Engineer: How does a nanobody grip a surface that mixes aromatic rings with charged and polar groups? That is the problem posed by this MEDS domain-containing protein from a Nitrospirota bacterium.

The target: MALFRVKYLRFMSLTCDTRPQGRHEIVISESLSTKEAHKALFCFDDEAYQIAGEGLFSALRQSASEGALKIHISGGWEWMLCLALWKEGRPAREEVFSLLKTLGLSDDDLRPFTSPDCNDIFHYLCYGQRFDVFRRLCTKAKRVSETKIIHTGSIRINCHLVAEETGQIVASSL

The starting nanobody, numbered sequentially: QVQLQESGGGLVQAGGSLRLSCAASGNISSISSFGWYRQAPGKEREFVAAILKAGGTFYADSVKGRFTISRDNAKNTVYLQMNSLKPEDTAVYYCASHLLRYWGQGTQVTVSS

Computed backbone of the complex, before any changes:
Amino acid sequence: MALFRVKYLRFMSLTCDTRPQGRHEIVISESLSTKEAHKALFCFDDEAYQIAGEGLFSALRQSASEGALKIHISGGWEWMLCLALWKEGRPAREEVFSLLKTLGLSDDDLRPFTSPDCNDIFHYLCYGQRFDVFRRLCTKAKRVSETKIIHTGSIRINCHLVAEETGQIVASSL
Amino acid sequence: QVQLQESGGGLVQAGGSLRLSCAASGNISSISSFGWYRQAPGKEREFVAAILKAGGTFYADSVKGRFTISRDNAKNTVYLQMNSLKPEDTAVYYCASHLLRYWGQGTQVTVSS
Repeated sequence: MALFRVKYLRFMSLTCDTRPQGRHEIVISESLSTKEAHKALFCFDDEAYQIAGEGLFSALRQSASEGALKIHISGGWEWMLCLALWKEGRPAREEVFSLLKTLGLSDDDLRPFTSPDCNDIFHYLCYGQRFDVFRRLCTKAKRVSETKIIHTGSIRINCHLVAEETGQIVASSL
Repeated sequence: QVQLQESGGGLVQAGGSLRLSCAASGNISSISSFGWYRQAPGKEREFVAAILKAGGTFYADSVKGRFTISRDNAKNTVYLQMNSLKPEDTAVYYCASHLLRYWGQGTQVTVSS
């Protein structure tokens, strides 16, 4: 029987991807769970990780000011929405719906969701196996973040969406 | 660790009904969302129905109006009531939970014309 695996994970080796980790490549993670999800695939040393909790944007700005050249962001649904909308704090339901329509959801997909809690939408997309939407969201989050971070050099940002219930990356911008 | 066990499959004539069950056991400390999937010979596994933690239900277009997903939280069991069955519903039906992390072994449904 197929184990839980997203399309992104099926293309990766089961062995950790080991490469040099300079002081300029770091990971901003939402929680211990999202850190461990990233570490299971990339095997970075613990010193590369920063658990930011609710401080995503301040952690991004701080890392950029300290000379980071490549930043991995490992977080849940709301973190990816916040990055894609460039919104500090919880985005409004209407902002989320507008974004999701640009990523491929229809009005029919969204009609059942009347609650301001958008986490049910994430579960809906998981069970519907709409991983294409997750990939587009991570790509949008990457592009917006790379544009909005004010810095004299270019910073590469990679976004990793973690299903916090399972502790597994379900999509990445790579 | 969560184990899922499907039951209730079998052979049925077109137009008939079946009720599938999926019993969850193991380390289940909270209510989860569940999904039903099916795979016909030579085809990719496809989504059938899901029931979310808050109770919302969703169906593939091909089964809307004919299939109903429900749950009994006291028994940690999810059901799929399948009515008006067609030969194209013939498949192995799988239960999944925890955002597709856990899968059952499947139960065969065969709909004869």

Analyst: The site centres on a helical stretch carrying the target's His123 and Tyr127, with its Glu165 and Thr166 in a nearby loop. All structures and binding outcomes here are computed, not measured.

Engineer: How would His98→Leu + Leu100→Tyr in the binder's CDR3 change the interaction?

Analyst: It would weaken it sharply, the prediction says. His98 lies against target Glu165, and Leu100 against target Tyr127 and Phe131. The mutant has no reliable placement, and either mutation could be responsible.

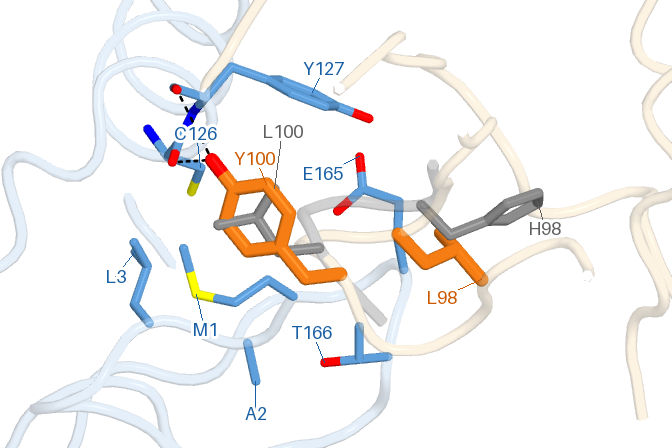
His98→Leu + Leu100→Tyr near target Tyr127 and Glu165, with old side chains gray, new ones orange and target residues blue. In every panel, a dashed line is a polar contact in that particular model; the text counts only contacts that most of the models share.

Engineer: Gly35→Lys + Arg101→Gln: keep or toss?

Analyst: Toss; predicted binding is far worse. Gly35 in CDR1 grazes target Tyr127, while Arg101 in CDR3 hydrogen-bonds to target Thr166's backbone. Lysine may not fit, though no dependable complex emerges to show it.

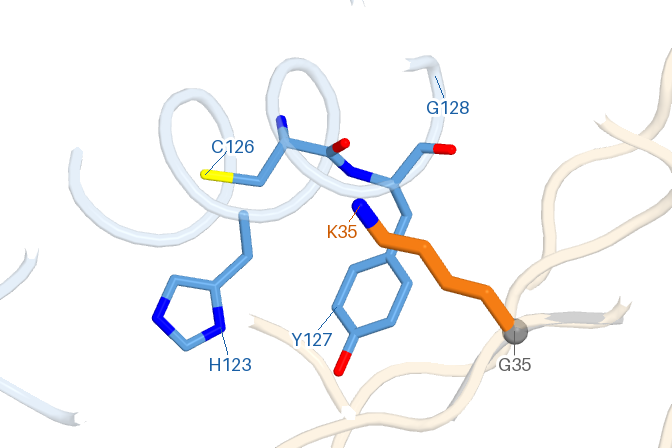
Gly35→Lys overlaid on the earlier pose, near target Cys126 and Tyr127.

Engineer: Does Ser33→Arg in CDR1 strengthen the hold?

Analyst: No, modelled binding gets much weaker, with no convincing pose. Ser33 hydrogen-bonds to target His123 and, through the backbone, to target Tyr127. Arginine is probably too long to preserve that arrangement.

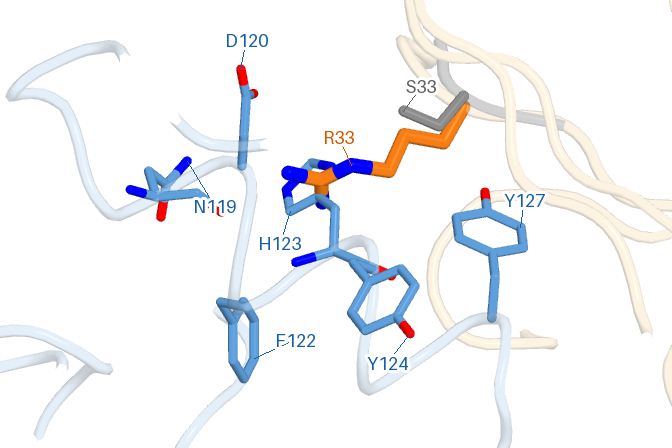
Ser33→Arg overlaid on the earlier pose, near target His123 and Tyr127.

Engineer: Does Ser33→Arg + Leu99→Tyr bind more strongly than the current lead?

Analyst: No, predicted binding drops steeply. Leu99 in CDR3 nestles against target His123, Cys126 and Tyr127. Arg33 alone already unsettles the complex, so this says little about tyrosine.

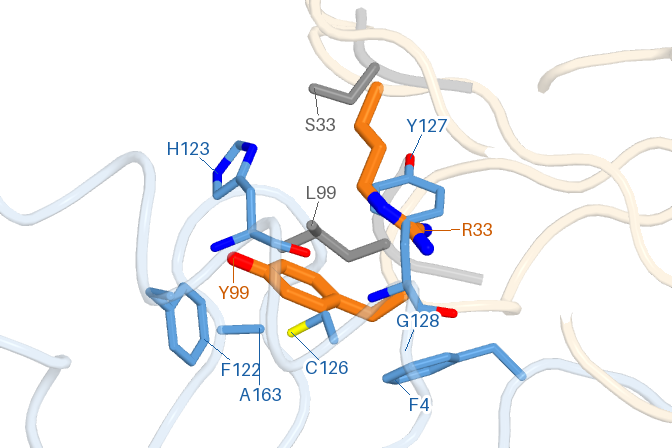
Ser33→Arg + Leu99→Tyr overlaid on the earlier pose, near target His123 and Cys126.

Engineer: What would His98→Arg + Leu99→Asp do?

Analyst: It is expected to weaken binding greatly. Both original residues make backbone hydrogen bonds to target Tyr127 and touch target Glu165. Aspartate might repel that glutamate, but the docking is too uncertain to tell.

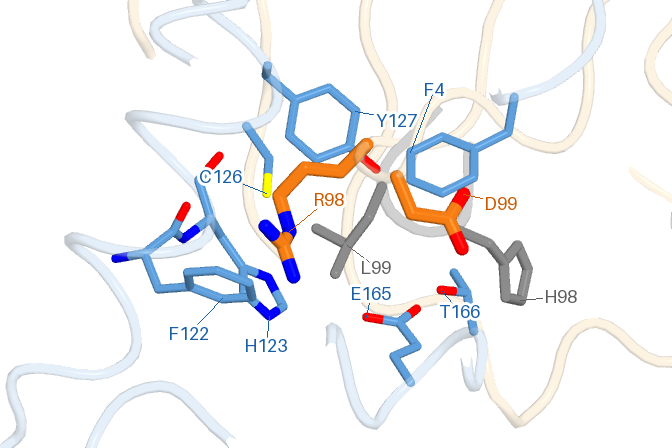
His98→Arg + Leu99→Asp overlaid on the earlier pose, near target Tyr127 and Glu165.

Engineer: Keep or toss Leu99→Arg?

Analyst: Toss; computed binding is far worse, without a trustworthy pose. Despite the negative target Glu165 nearby, a long positive side chain seems ill suited to leucine's place against the helix.

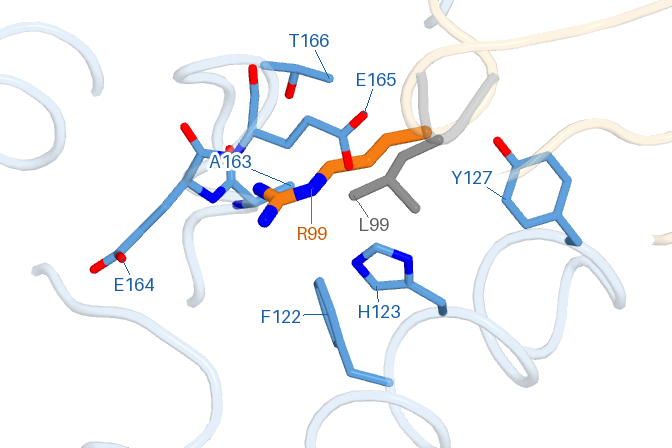
Leu99→Arg overlaid on the earlier pose, near target His123 and Glu165.

Engineer: Does Leu100→Ile + Arg101→Glu tighten the grip?

Analyst: No, the predicted grip is much weaker, and the binder finds no clear position. The pair reshapes the side chain against target Phe131 and reverses the charge beside target Thr166; I can't separate those effects.

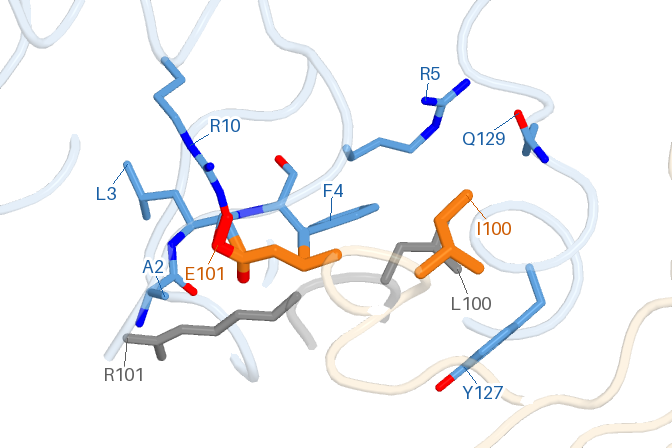
Leu100→Ile + Arg101→Glu near target Phe4, Arg5 and Tyr127.

Engineer: Does Ser97→Arg + Leu100→Phe improve on the current lead?

Analyst: No, expected binding falls a long way. Ser97 in CDR3 only brushes target Tyr127, which Leu100 also contacts. Enlarging both may crowd that residue, although the resulting pose is unreliable.

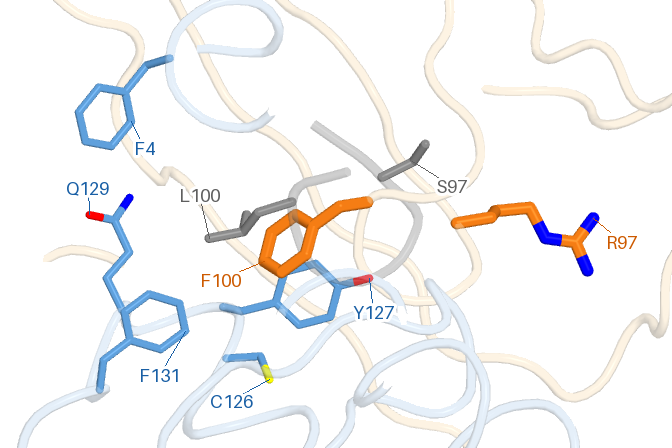
Ser97→Arg + Leu100→Phe near target Tyr127 and Phe131.

Engineer: How would Arg101→Leu change things?

Analyst: It would strengthen predicted binding, and it becomes the current lead. The hydrogen bond to target Thr166's backbone goes, but leucine rests against both Thr166 and target Gln168. Binder Leu99 gains target Phe122, while it and His98 leave target Glu165. Nonpolar packing apparently serves position 101 better than arginine's bond.

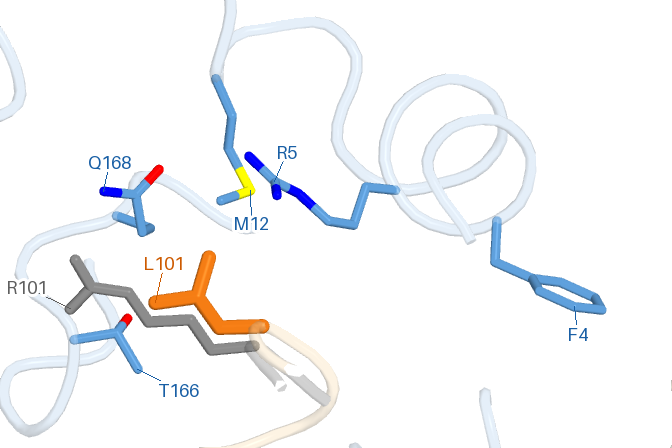
Arg101→Leu near target Thr166 and Gln168.

Engineer: Leu99→Ile: keep or toss?

Analyst: Toss; modelled binding worsens greatly. Isoleucine reaches target Glu165 but stops packing on target Tyr127. Binder His98 also loses its backbone bond to Tyr127, and Leu100 leaves target Phe131. Branching closer to the backbone may distort the loop.

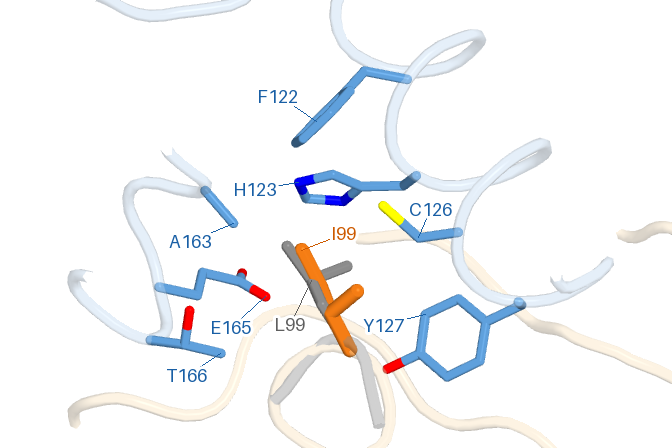
Leu99→Ile near target Cys126, Tyr127 and Glu165.

Engineer: With Leu101 in place, does His98→Arg + Leu99→Asp strengthen the hold?

Analyst: No, predicted binding stays roughly level, so the lead stands. Arg98 adds a hydrogen bond to target Glu165's backbone. Asp99 bonds to target His123, which binder Ser33 releases, but gives up packing and sits near the like-charged Glu165. Gains and losses seem to cancel. The same pair is very costly alongside Arg101, so background matters.

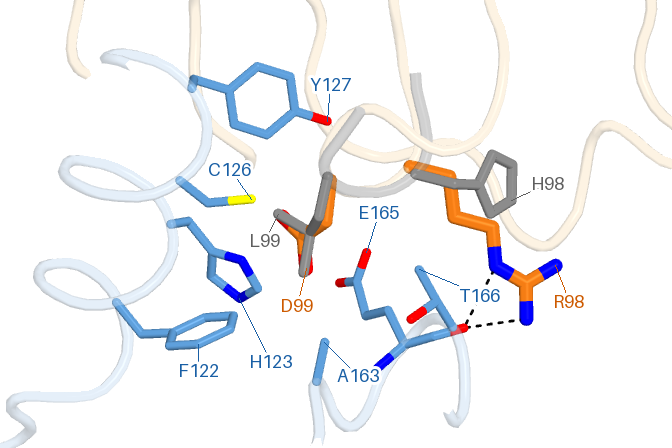
His98→Arg + Leu99→Asp near target His123 and Glu165.

Engineer: Is Gly35→Phe + Leu101→Glu stronger than the current lead?

Analyst: No, computed binding is far weaker, with no settled complex. A ring replaces the glycine beside target Tyr127, and a charge replaces the leucine against target Thr166 and Gln168. Either could do the damage.

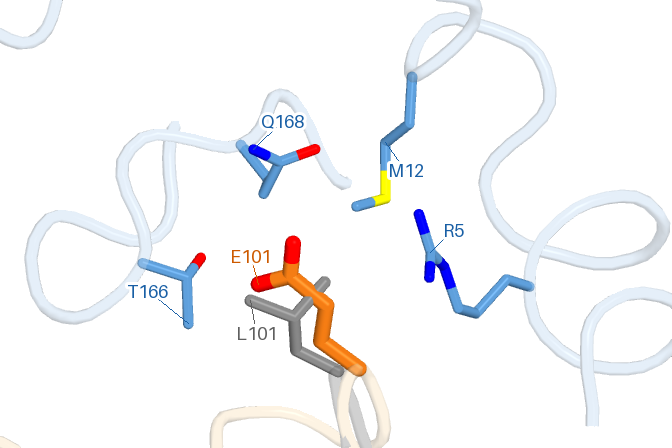
Leu101→Glu overlaid on the earlier pose, near target Thr166 and Gln168.

Engineer: How would Gly56→Ile + His98→Tyr affect the interaction?

Analyst: It is predicted to strengthen it, and both mutations carry forward. Gly56 in CDR2 has no lasting contact, whereas isoleucine meets the target's hydrophobic Pro112 and Phe113. Tyr98 keeps the backbone bond to target Tyr127, bonds to target Glu165's backbone and lies across Glu165 and Thr166. Binder Ser32 loses its bond to Glu165, but broader packing plausibly compensates. The credit can't be divided.

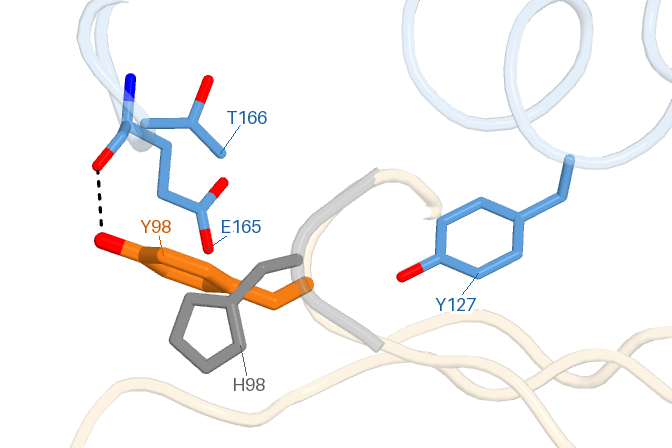
His98→Tyr near target Tyr127, Glu165 and Thr166.

Engineer: Keep or toss Leu100→Phe by itself?

Analyst: Toss; expected binding worsens. Leucine now sits against target Cys126, Tyr127 and Phe131, whereas phenylalanine merely skims target Met1. Contacts around Tyr127 rearrange, and binder framework residue Tyr37 loses its bond to that backbone. The ring apparently fits poorly in leucine's niche.

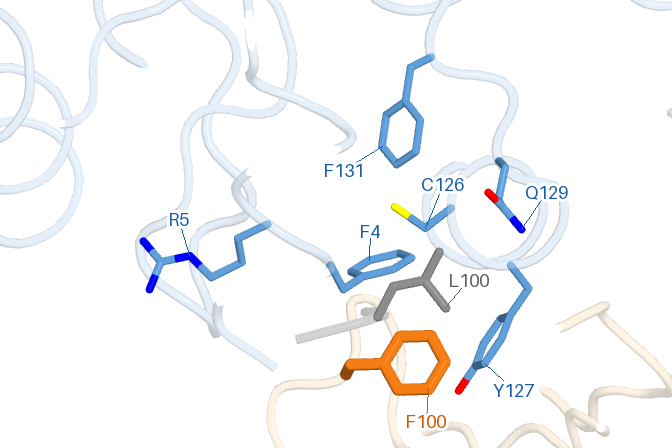
Leu100→Phe near target Cys126, Tyr127 and Phe131.

Engineer: Does Ser33→Tyr + Ile56→Leu give a firmer hold?

Analyst: No, predicted binding gets much weaker. Leu56 retains target Pro112 and Phe113, but Tyr33 leans on target His123 without serine's hydrogen bond. Binder Leu99 and Leu100 also lose some packing. Position 33 is the likelier cause, though it isn't isolated.

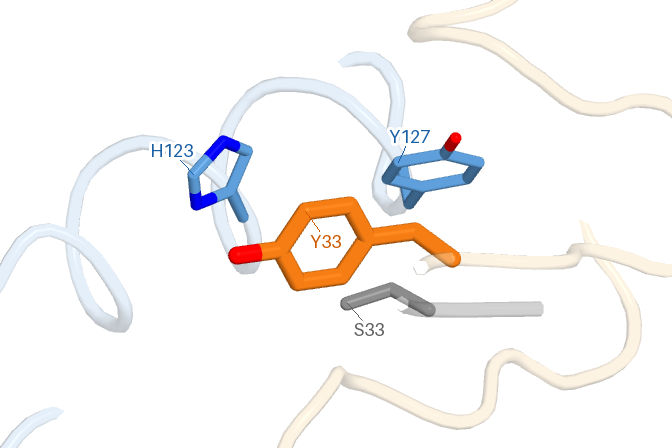
Ser33→Tyr near target His123 and Tyr127.

Engineer: Does Ser33→Asp + Phe34→Ala outdo the current lead?

Analyst: Yes, stronger binding is predicted, making this the current lead. Asp33 preserves the bonds to target His123 and Tyr127 and adds packing on the histidine, a good partner for a short carboxylate. Position 34 hardly touches the target before or after, but alanine could still contribute by altering CDR1's shape.

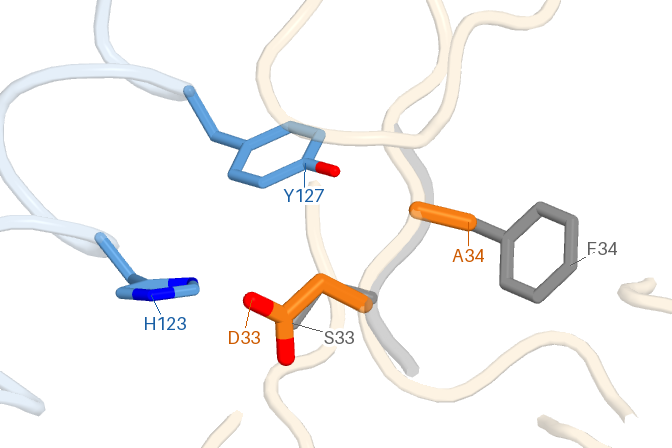
Ser33→Asp + Phe34→Ala near target His123 and Tyr127.

Engineer: What would Leu101→Val change?

Analyst: Likely little in predicted binding, so leucine stays. Valine keeps target Thr166 but loses target Gln168, suggesting that the latter contact is dispensable.

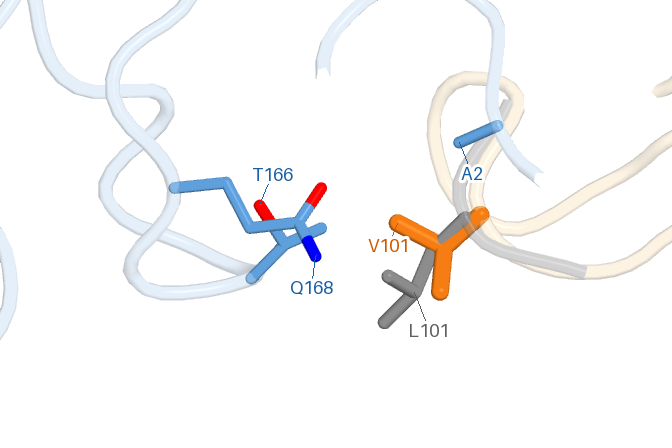
Leu101→Val near target Thr166 and Gln168.

Engineer: Gly35→Arg: keep or toss?

Analyst: Toss; modelled binding is far worse, with no credible placement. Glycine's light touch on target Tyr127 may reflect a space too tight for a large side chain, consistent with the lysine and phenylalanine mutants.

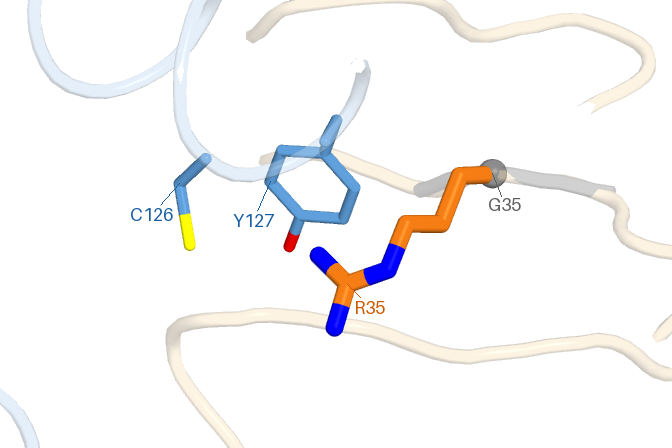
Gly35→Arg overlaid on the earlier pose, near target Cys126 and Tyr127.

Engineer: Which design comes out best overall?

Analyst: The one carrying Ser33→Asp + Phe34→Ala + Gly56→Ile + His98→Tyr + Arg101→Leu. Its interface is confidently modelled, and it is predicted to bind far better than the start.

Its sequence: QVQLQESGGGLVQAGGSLRLSCAASGNISSISDAGWYRQAPGKEREFVAAILKAGITFYADSVKGRFTISRDNAKNTVYLQMNSLKPEDTAVYYCASYLLLYWGQGTQVTVSS

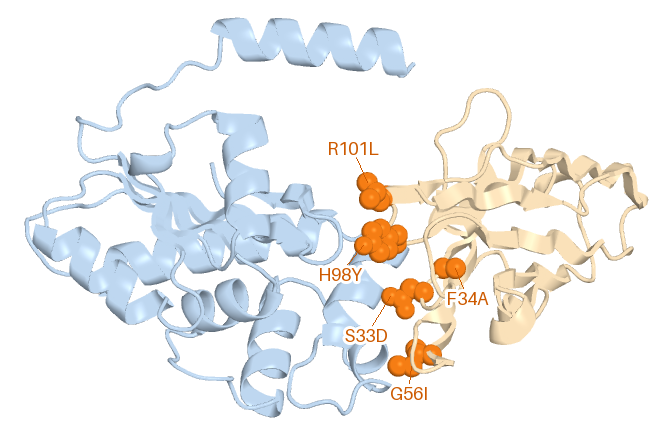
The final complex, with target pale blue, binder pale orange and side chains that differ from the start as orange spheres.

Engineer: So what does this target want from a binder?

Analyst: The predictions favor surrounding target Tyr127, with backbone hydrogen bonds involving binder positions 33, 98 and 99, supported by framework Tyr37 and Phe47. Position 33 suits a short hydrogen-bonding partner for target His123, and leucine suits 99 and 100. At 101, leucine or valine covers target Thr166. Ile56 against target Pro112 and Phe113 and Tyr98 against target Glu165 and Thr166 are favored as a pair, as are Asp33 and Ala34.

They disfavor large side chains at 33 and 35, arginine or isoleucine at 99, and phenylalanine at 100. Glutamate at 101 is suspect too, though it appears only alongside other mutations.